The target is a bacterial thioredoxin domain-containing protein, or possibly one domain of it.

Target sequence: MGEAMIHEITDENFESEVMDAGTPCIIEFTSDWCVLCKDMVPAFEKVAEELGDKVKFCNVDTGKQRKLGITFAVGSLPYVVYVANGEMTPLFDELVSVDRLRERVQFMLDGGEVATTRPVNLAHLHR

The binder is a nanobody of 118 residues, numbered sequentially along the chain rather than by an antibody scheme.

Starting sequence: QVQLVESGGGLVQPGGSLRLSCVDSRSLIGISVANWYRQAPGKERELVAALFPYGLTAYADSVKGRFTISRDNAKNTVYLQMRDLKPEDTAVYYCNLLIVETGKLGPWGQGTQVTVSS

Modelled complex:
Amino acid sequence: MGEAMIHEITDENFESEVMDAGTPCIIEFTSDWCVLCKDMVPAFEKVAEELGDKVKFCNVDTGKQRKLGITFAVGSLPYVVYVANGEMTPLFDELVSVDRLRERVQFMLDGGEVATTRPVNLAHLHR
Amino acid sequence: QVQLVESGGGLVQPGGSLRLSCVDSRSLIGISVANWYRQAPGKERELVAALFPYGLTAYADSVKGRFTISRDNAKNTVYLQMRDLKPEDTAVYYCNLLIVETGKLGPWGQGTQVTVSS
Repeated sequence: MGEAMIHEITDENFESEVMDAGTPCIIEFTSDWCVLCKDMVPAFEKVAEELGDKVKFCNVDTGKQRKLGITFAVGSLPYVVYVANGEMTPLFDELVSVDRLRERVQFMLDGGEVATTRPVNLAHLHR
Repeated sequence: QVQLVESGGGLVQPGGSLRLSCVDSRSLIGISVANWYRQAPGKERELVAALFPYGLTAYADSVKGRFTISRDNAKNTVYLQMRDLKPEDTAVYYCNLLIVETGKLGPWGQGTQVTVSS
């Protein structure tokens, strides 16, 4: 059993790897300092193995990619977003199970609308 | 100092449309995340739409499919096109820019009132 490709996204390659990908993307924002992010890894890899042919699974290391972290107002980690058709939809701002992740990704691929998201709230980040 | 002036609000019937404008006199729109917020009386200010670098957008669930954020860099203007307006969209609308290089929002303007009356 091989691991699915999780694409590393940087401040320099975001446009080519995400905006120009030609496919929906799931982006997990993480850091080396994030303990809960380590617990998310098996779930992210498992769903990438299952659905990677339908959606591109991506990771942004916010410790190294400062502009992306600021641009998307990443506060708590892990933070997961769905990108398709030029539009970003936040999916999770907390650790979730493999089943929860799979369900939400499949729902988005089926054209679903997330009833509850954490919109970008930049006022809370500038205190 | 960044100065933002919102305009385009008014009184409209349910199902109607308005286009809000936000003019940035310092030409910072192209290097920022452009945001529209709204605040109804007695409620907290909430993000309605964001336009990120690269043309990526995000919307609050309550307005998705009805509102469109865009910009015209030649005019230093960010727009919020609102369609199929509902009474719950009644609020003062504010724009604000997050300058990516600094991670800071500019000061809030006075906003523009949108009233959707049945």

The site combines helical patches around the target's F14, T71 and H126 with a stretch from G86 to P90 that is mostly strand. Every structure and effect described here is computed, and none has been confirmed by experiment. All mutations are in the binder, and each mutant is built on and compared with the best design so far, initially the starting sequence.

What impact do V33Q, V100F and E101D have on binding strength?

Prediction: Binding strength is essentially unaffected, and the starting design stays. The binder shifts, and position 33 trades its packing on target T71 for a faint touch on L122. Positions 100 and 101 let go of target K67, salt bridge included. The binder's P53 and Y54 gain contact with target F72, which may compensate.

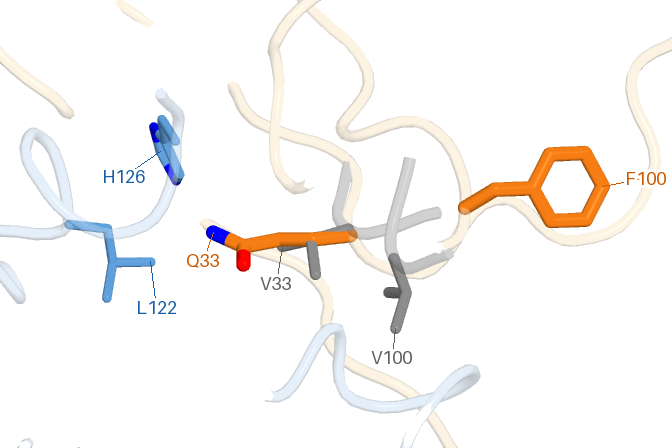
V100F and V33Q with target L122 and H126, the old binder laid onto the new pose; close-ups show old side chains in gray, new ones in orange and target residues in blue. These views use one predicted model apiece and draw its polar contacts as dashes; the description keeps to bonds found in a majority of the models.

What's the binding outcome of L56K, Y59N and G103T?

Prediction: A large reduction, and the mutant cannot be placed reliably. The binder's L56 sits among target M19, F72, G86, E87 and M88, and a charged lysine probably suits that largely greasy patch poorly. Losing the Y59 ring from target E87 may also matter.

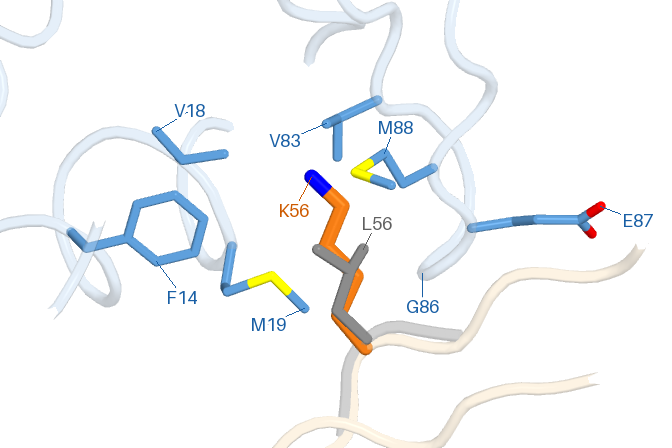
L56K overlaid on the earlier pose, with target F14, M19, V83, E87 and M88.

How does the T57W, G103Q, L105S mutant bind compared with the best design so far?

Prediction: It binds more weakly, with no trustworthy binding arrangement. The binder's T57 pairs its backbone with target G86 and M88, and a bulky tryptophan might disturb that fit. Serine also offers target H126 less packing surface than L105 does.

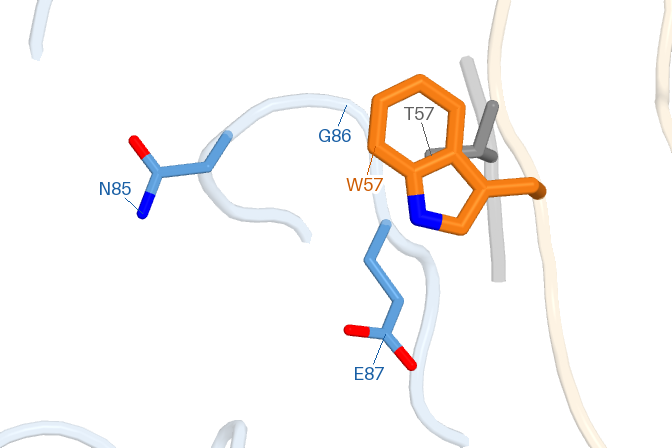
T57W beside target N85, G86 and E87.

Is the V100L, E101M mutant worth pursuing for binding?

Prediction: No, it binds far worse, and its position is uncertain. Both original residues engage target K67, V100 by packing and E101 through a salt bridge. The first mutant gives up both contacts at no evident cost, so their loss alone does not explain this result.

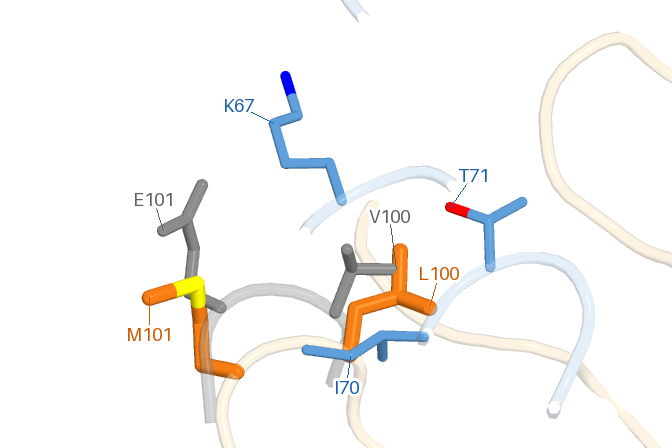
V100L and E101M near target K67, I70 and T71.

Are F52L, T57Y and E101M expected to increase affinity?

Prediction: No, little change is expected, so the starting design remains. In a shifted pose, the binder's L52 keeps target T71 and F72 but loses M88. Y57 preserves the backbone pairing and adds a hydrogen bond to the backbone of target N85, while M101 trades the salt bridge for a backbone hydrogen bond to target R66. Gains and losses seem to cancel.

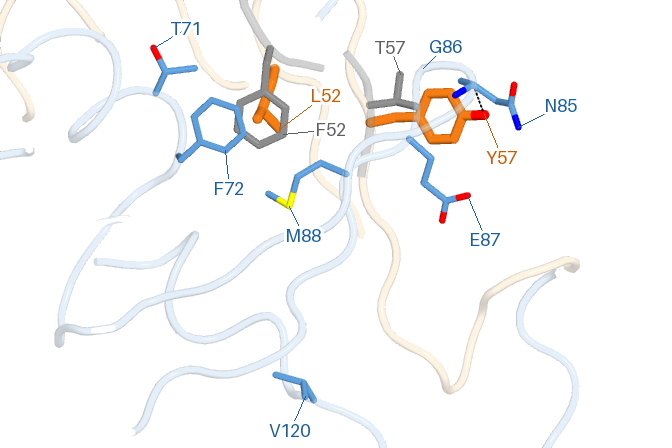
T57Y and F52L with target T71, F72 and N85 through M88.

Would F52G, Y54V and Y59D hurt the binder's grip?

Prediction: Yes, they would weaken it greatly, leaving no convincing pose. The mutations strip aromatic rings from the binder: F52 from target T71, F72 and M88, Y54 from F14, E15 and M19, and Y59 from E87. The new aspartate may also be repelled by target E87.

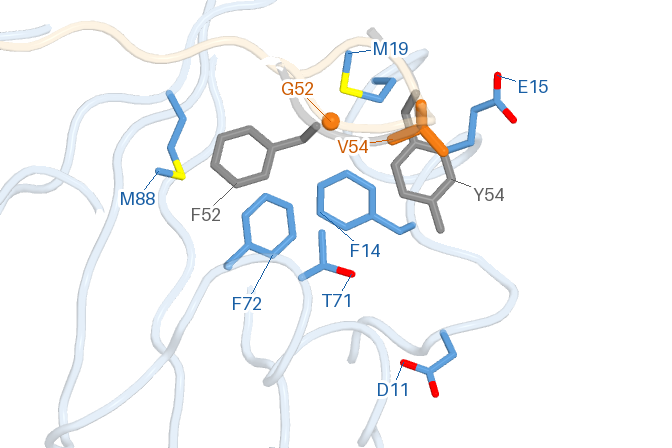
Y54V and F52G overlaid on the earlier pose, with target F14, E15, M19, T71, F72 and M88.

How do Y54D and L105S affect binding strength?

Prediction: Binding strength falls sharply, and the complex is poorly defined. Aspartate would replace a ring that covers target F14 and M19 with a negative charge near E15, a likely mismatch. The binder also gives up the leucine that leans on target H126.

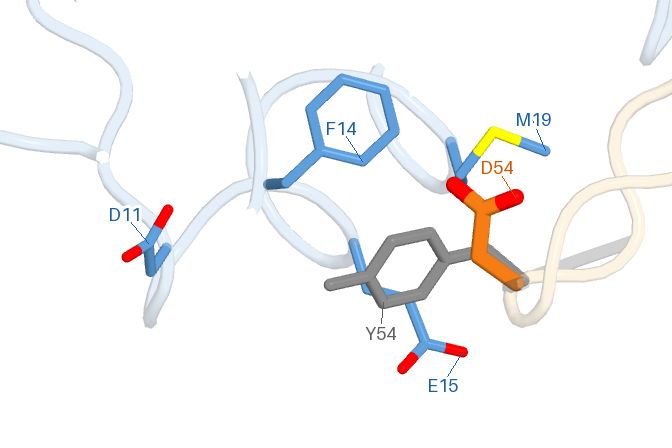
Y54D overlaid on the earlier pose, with target D11, F14, E15 and M19.

What do F52N, L56I and A58Y mean for binding?

Prediction: An improvement, making this the best design so far. The binder's A58 only grazes target M88, whereas Y58 lies against M88, P90 and L122. I56 stays in the hydrophobic patch and reaches target F14. The smaller N52 keeps only target T71, and Y54 exchanges target M19 for L68 and T71. Broader nonpolar packing is a plausible cause, though the mutations share the credit.

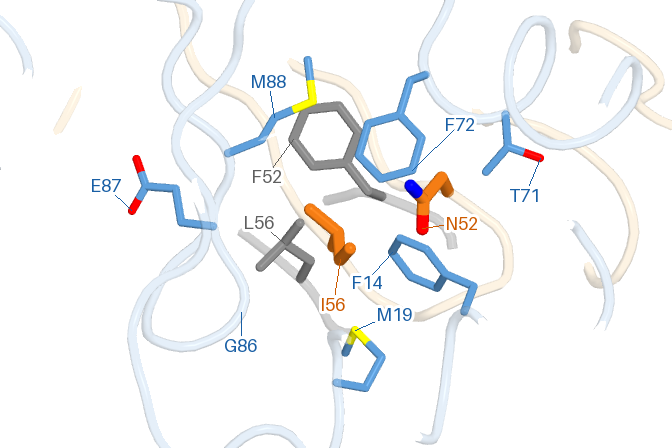
L56I and F52N with target F14, M19, T71, F72 and M88.

How does a mutant with N52Y, Y54L, Y58W and E101G compare with the best design so far?

Prediction: It binds much more weakly and finds no dependable pose. Leucine removes the ring resting on target F14, L68 and T71, and glycine removes the salt bridge to target K67. Larger side chains at binder positions 52 and 58 may also crowd each other.

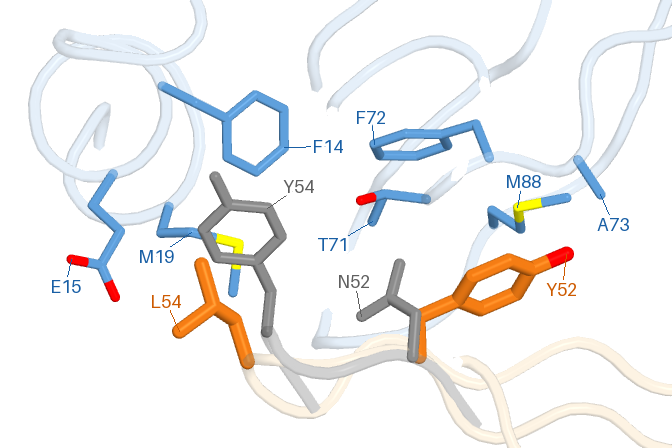
Y54L and N52Y overlaid on the earlier pose, with target F14, E15, T71, F72 and M88.

Is the Y54F, L105Y mutant worth taking further?

Prediction: Yes, it binds better and becomes the best design so far. Without the hydroxyl, the binder's F54 loses target E15 but keeps F14, L68 and T71, a mostly nonpolar setting that should suit phenylalanine. L105 no longer has a steady partner in the parent design, whereas Y105 packs against the ring of target H126. Either change could supply the gain.

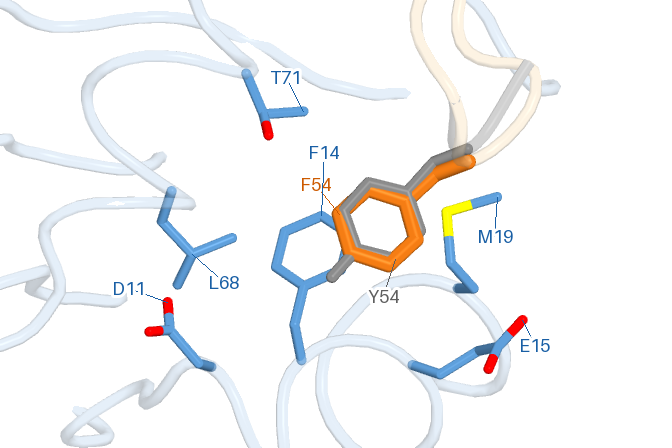
Y54F with target F14, E15, M19, L68 and T71.

Should T57Y and V100P raise affinity?

Prediction: No, a large decrease is expected, with no clear binding mode. T57Y keeps its backbone pairing in an earlier mutant, so suspicion falls on the proline, although the surroundings have since changed. It could distort the binder's CDR3 loop where V100 meets target K67 and I70.

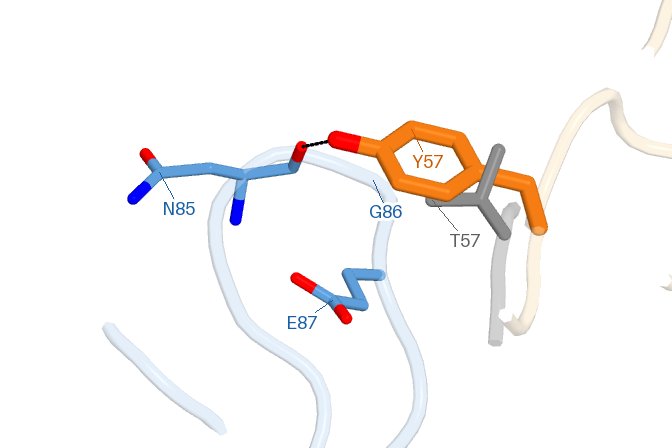
T57Y next to target N85, G86 and E87.

Would F54H and Y59Q loosen the binder's hold?

Prediction: Yes, considerably. The binder's H54 still touches target F14 and forms a hydrogen bond to E15, but loses L68 and T71. Q59 only brushes target E87, where tyrosine packs against it. The new polar contact apparently cannot repay the lost packing.

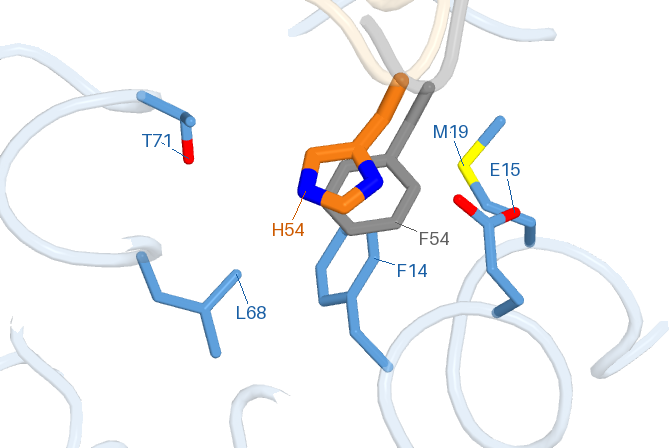
F54H with target F14, E15, L68 and T71.

What effect do N52F, Y58A, K104E and Y105E have on binding strength?

Prediction: Binding strength drops steeply, and the binder's placement is doubtful. The first two mutations restore starting residues, giving up the tyrosine on target M88, P90 and L122. Y105E removes the ring on target H126, while the binder's K104 has no steady contact to lose. The missing tyrosines are the likeliest cause.

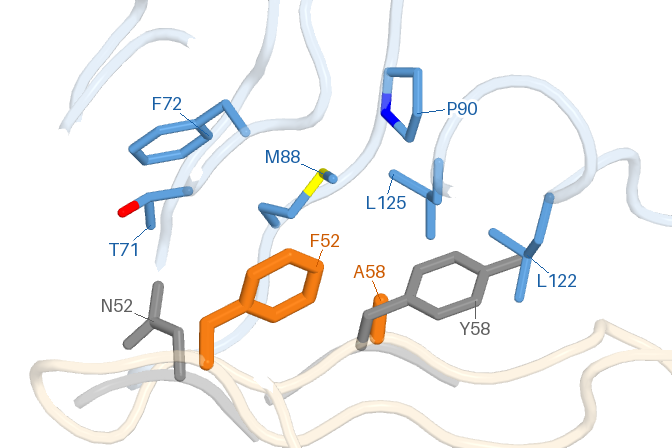
N52F and Y58A with target T71, F72, M88, P90 and L122.

What's the outcome for binding of G103N and Y105A?

Prediction: A large reduction, without a credible pose. Alanine is too short to replace the binder's Y105 against target H126. G103 only skims target I70, but glycine may allow a bend in the loop that other residues adopt less easily.

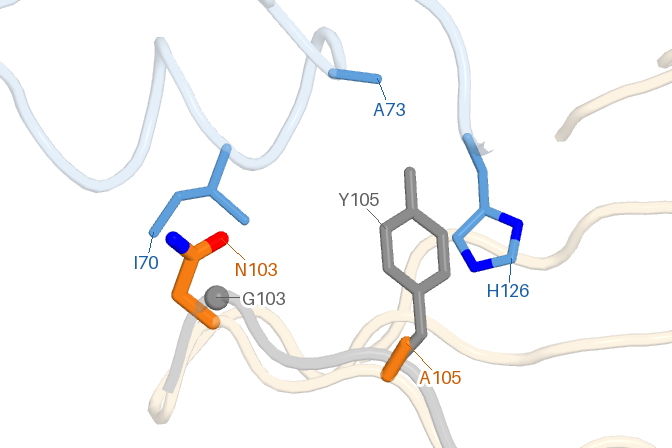
G103N and Y105A overlaid on the earlier pose, with target I70, A73 and H126.

How does the V33F, T57L, Y105L mutant bind relative to the best design so far?

Prediction: It binds far more weakly, and its orientation is unresolved. Phenylalanine may be too large where the binder's V33 meets target T71. Leucine at 57 could unsettle the pairing with target G86 and M88, and Y105L gives back the aromatic contact with target H126.

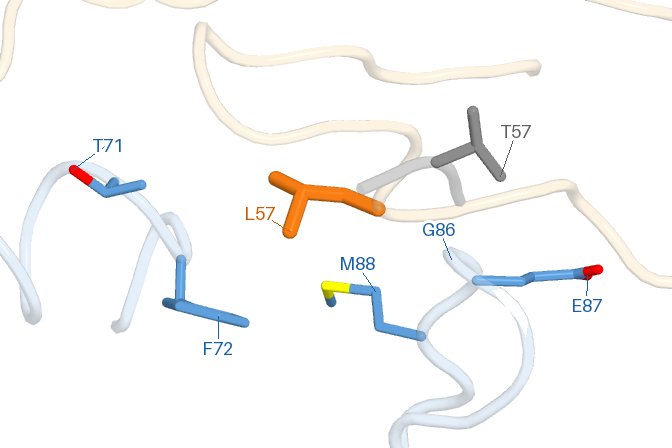
T57L overlaid on the earlier pose, with target T71, F72, G86, E87 and M88.

Is the Y59L, G103R mutant worth pursuing?

Prediction: No, it binds worse. The binder's R103 gains packing on target I70 but brings its positive charge close to target R66, which probably repels it. L59 also keeps little of the tyrosine's contact with target E87.

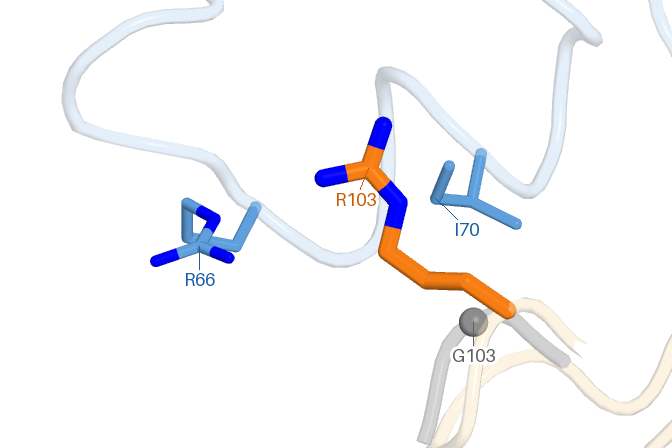
G103R beside target R66 and I70.

Are I31E, I99S, K104S and G106S expected to raise affinity?

Prediction: Yes, an increase is expected, and this becomes the best design so far. The contacts do not explain why. Binder positions 31 and 104 have no steady partner before or after, 99 still grazes target I70, and S106 only brushes target H126, while V100 loses its packing on target I70. An effect on loop shape is possible.

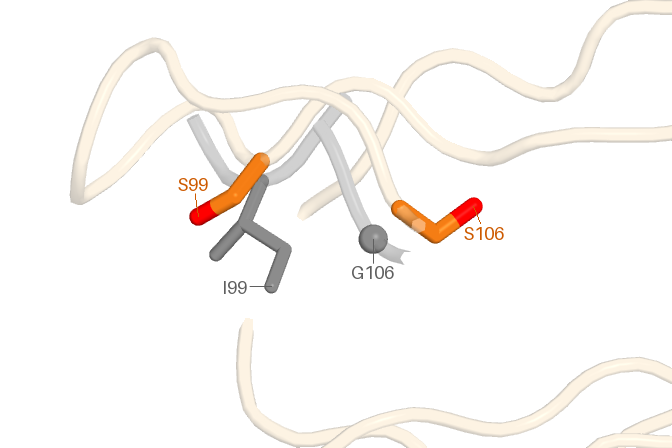
I99S and G106S, with no target residue close enough to be drawn.

Would F54V, I56F, Y58I and S106Q hurt the binder's grip?

Prediction: Yes, they would weaken it greatly, and no reliable pose emerges. The binder's CDR2 loop stays hydrophobic, but it loses the rings on target F14 and P90 and gains a bulky one where I56 fits between target M19, F72 and M88. Shape seems to matter as well as greasiness.

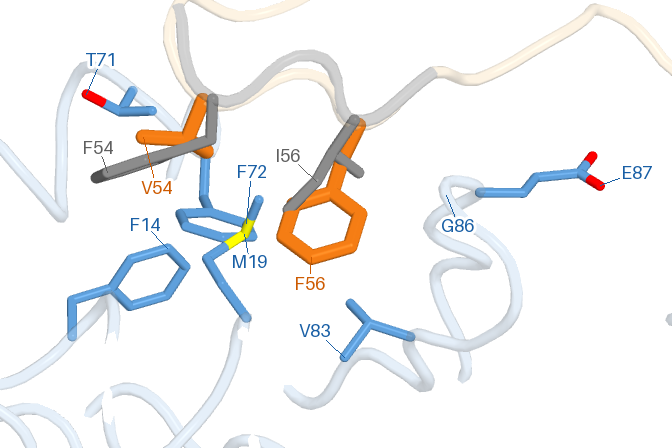
I56F and F54V with target F14, M19, T71, F72 and E87.

The best design overall carries F52N, L56I and A58Y, then Y54F and L105Y, then I31E, I99S, K104S and G106S. It is predicted to bind far better than the starting design, with a confidently modelled interface.

Final sequence: QVQLVESGGGLVQPGGSLRLSCVDSRSLIGESVANWYRQAPGKERELVAALNPFGITYYADSVKGRFTISRDNAKNTVYLQMRDLKPEDTAVYYCNLLSVETGSYSPWGQGTQVTVSS

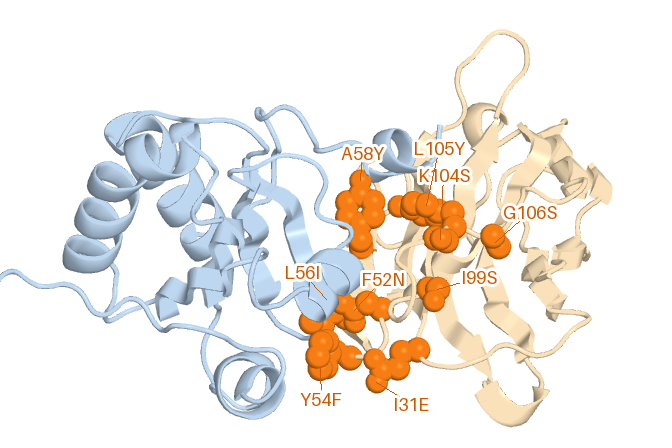
The whole final complex, with the target in pale blue, the binder in pale orange and side chains that differ from the start as orange spheres.

What does this target want from a binder? No mutation is tested alone, so each preference is an inference. The predictions favor well-fitted hydrophobic side chains in CDR2: phenylalanine at 54 against target F14, L68 and T71, isoleucine at 56 among target F14, M19, F72 and M88, and tyrosine at 58 over target M88 and P90. Alongside these, the binder's compact N52 and V33 meet target T71, and the backbone of its T57 pairs with target G86 and M88.

In CDR3, the predictions favor tyrosine at 105 against target H126, which the binder's N96 and W108 also engage, with L98 on target I70 and A73 and V100 on target K67. Salt bridges join the binder's E44, K64 and E101 to target R127, E87 and K67 respectively, though the last can be lost without evident cost in a shifted pose.

The predictions disfavor small, aliphatic or more polar replacements for the ring at binder position 54, a charge or bulky ring at 56, and small or acidic residues at 105. They also favor leaving the binder's Y59 and G103 alone, since every mutant that changes either is modelled as weaker, and keeping positive charge away from target R66.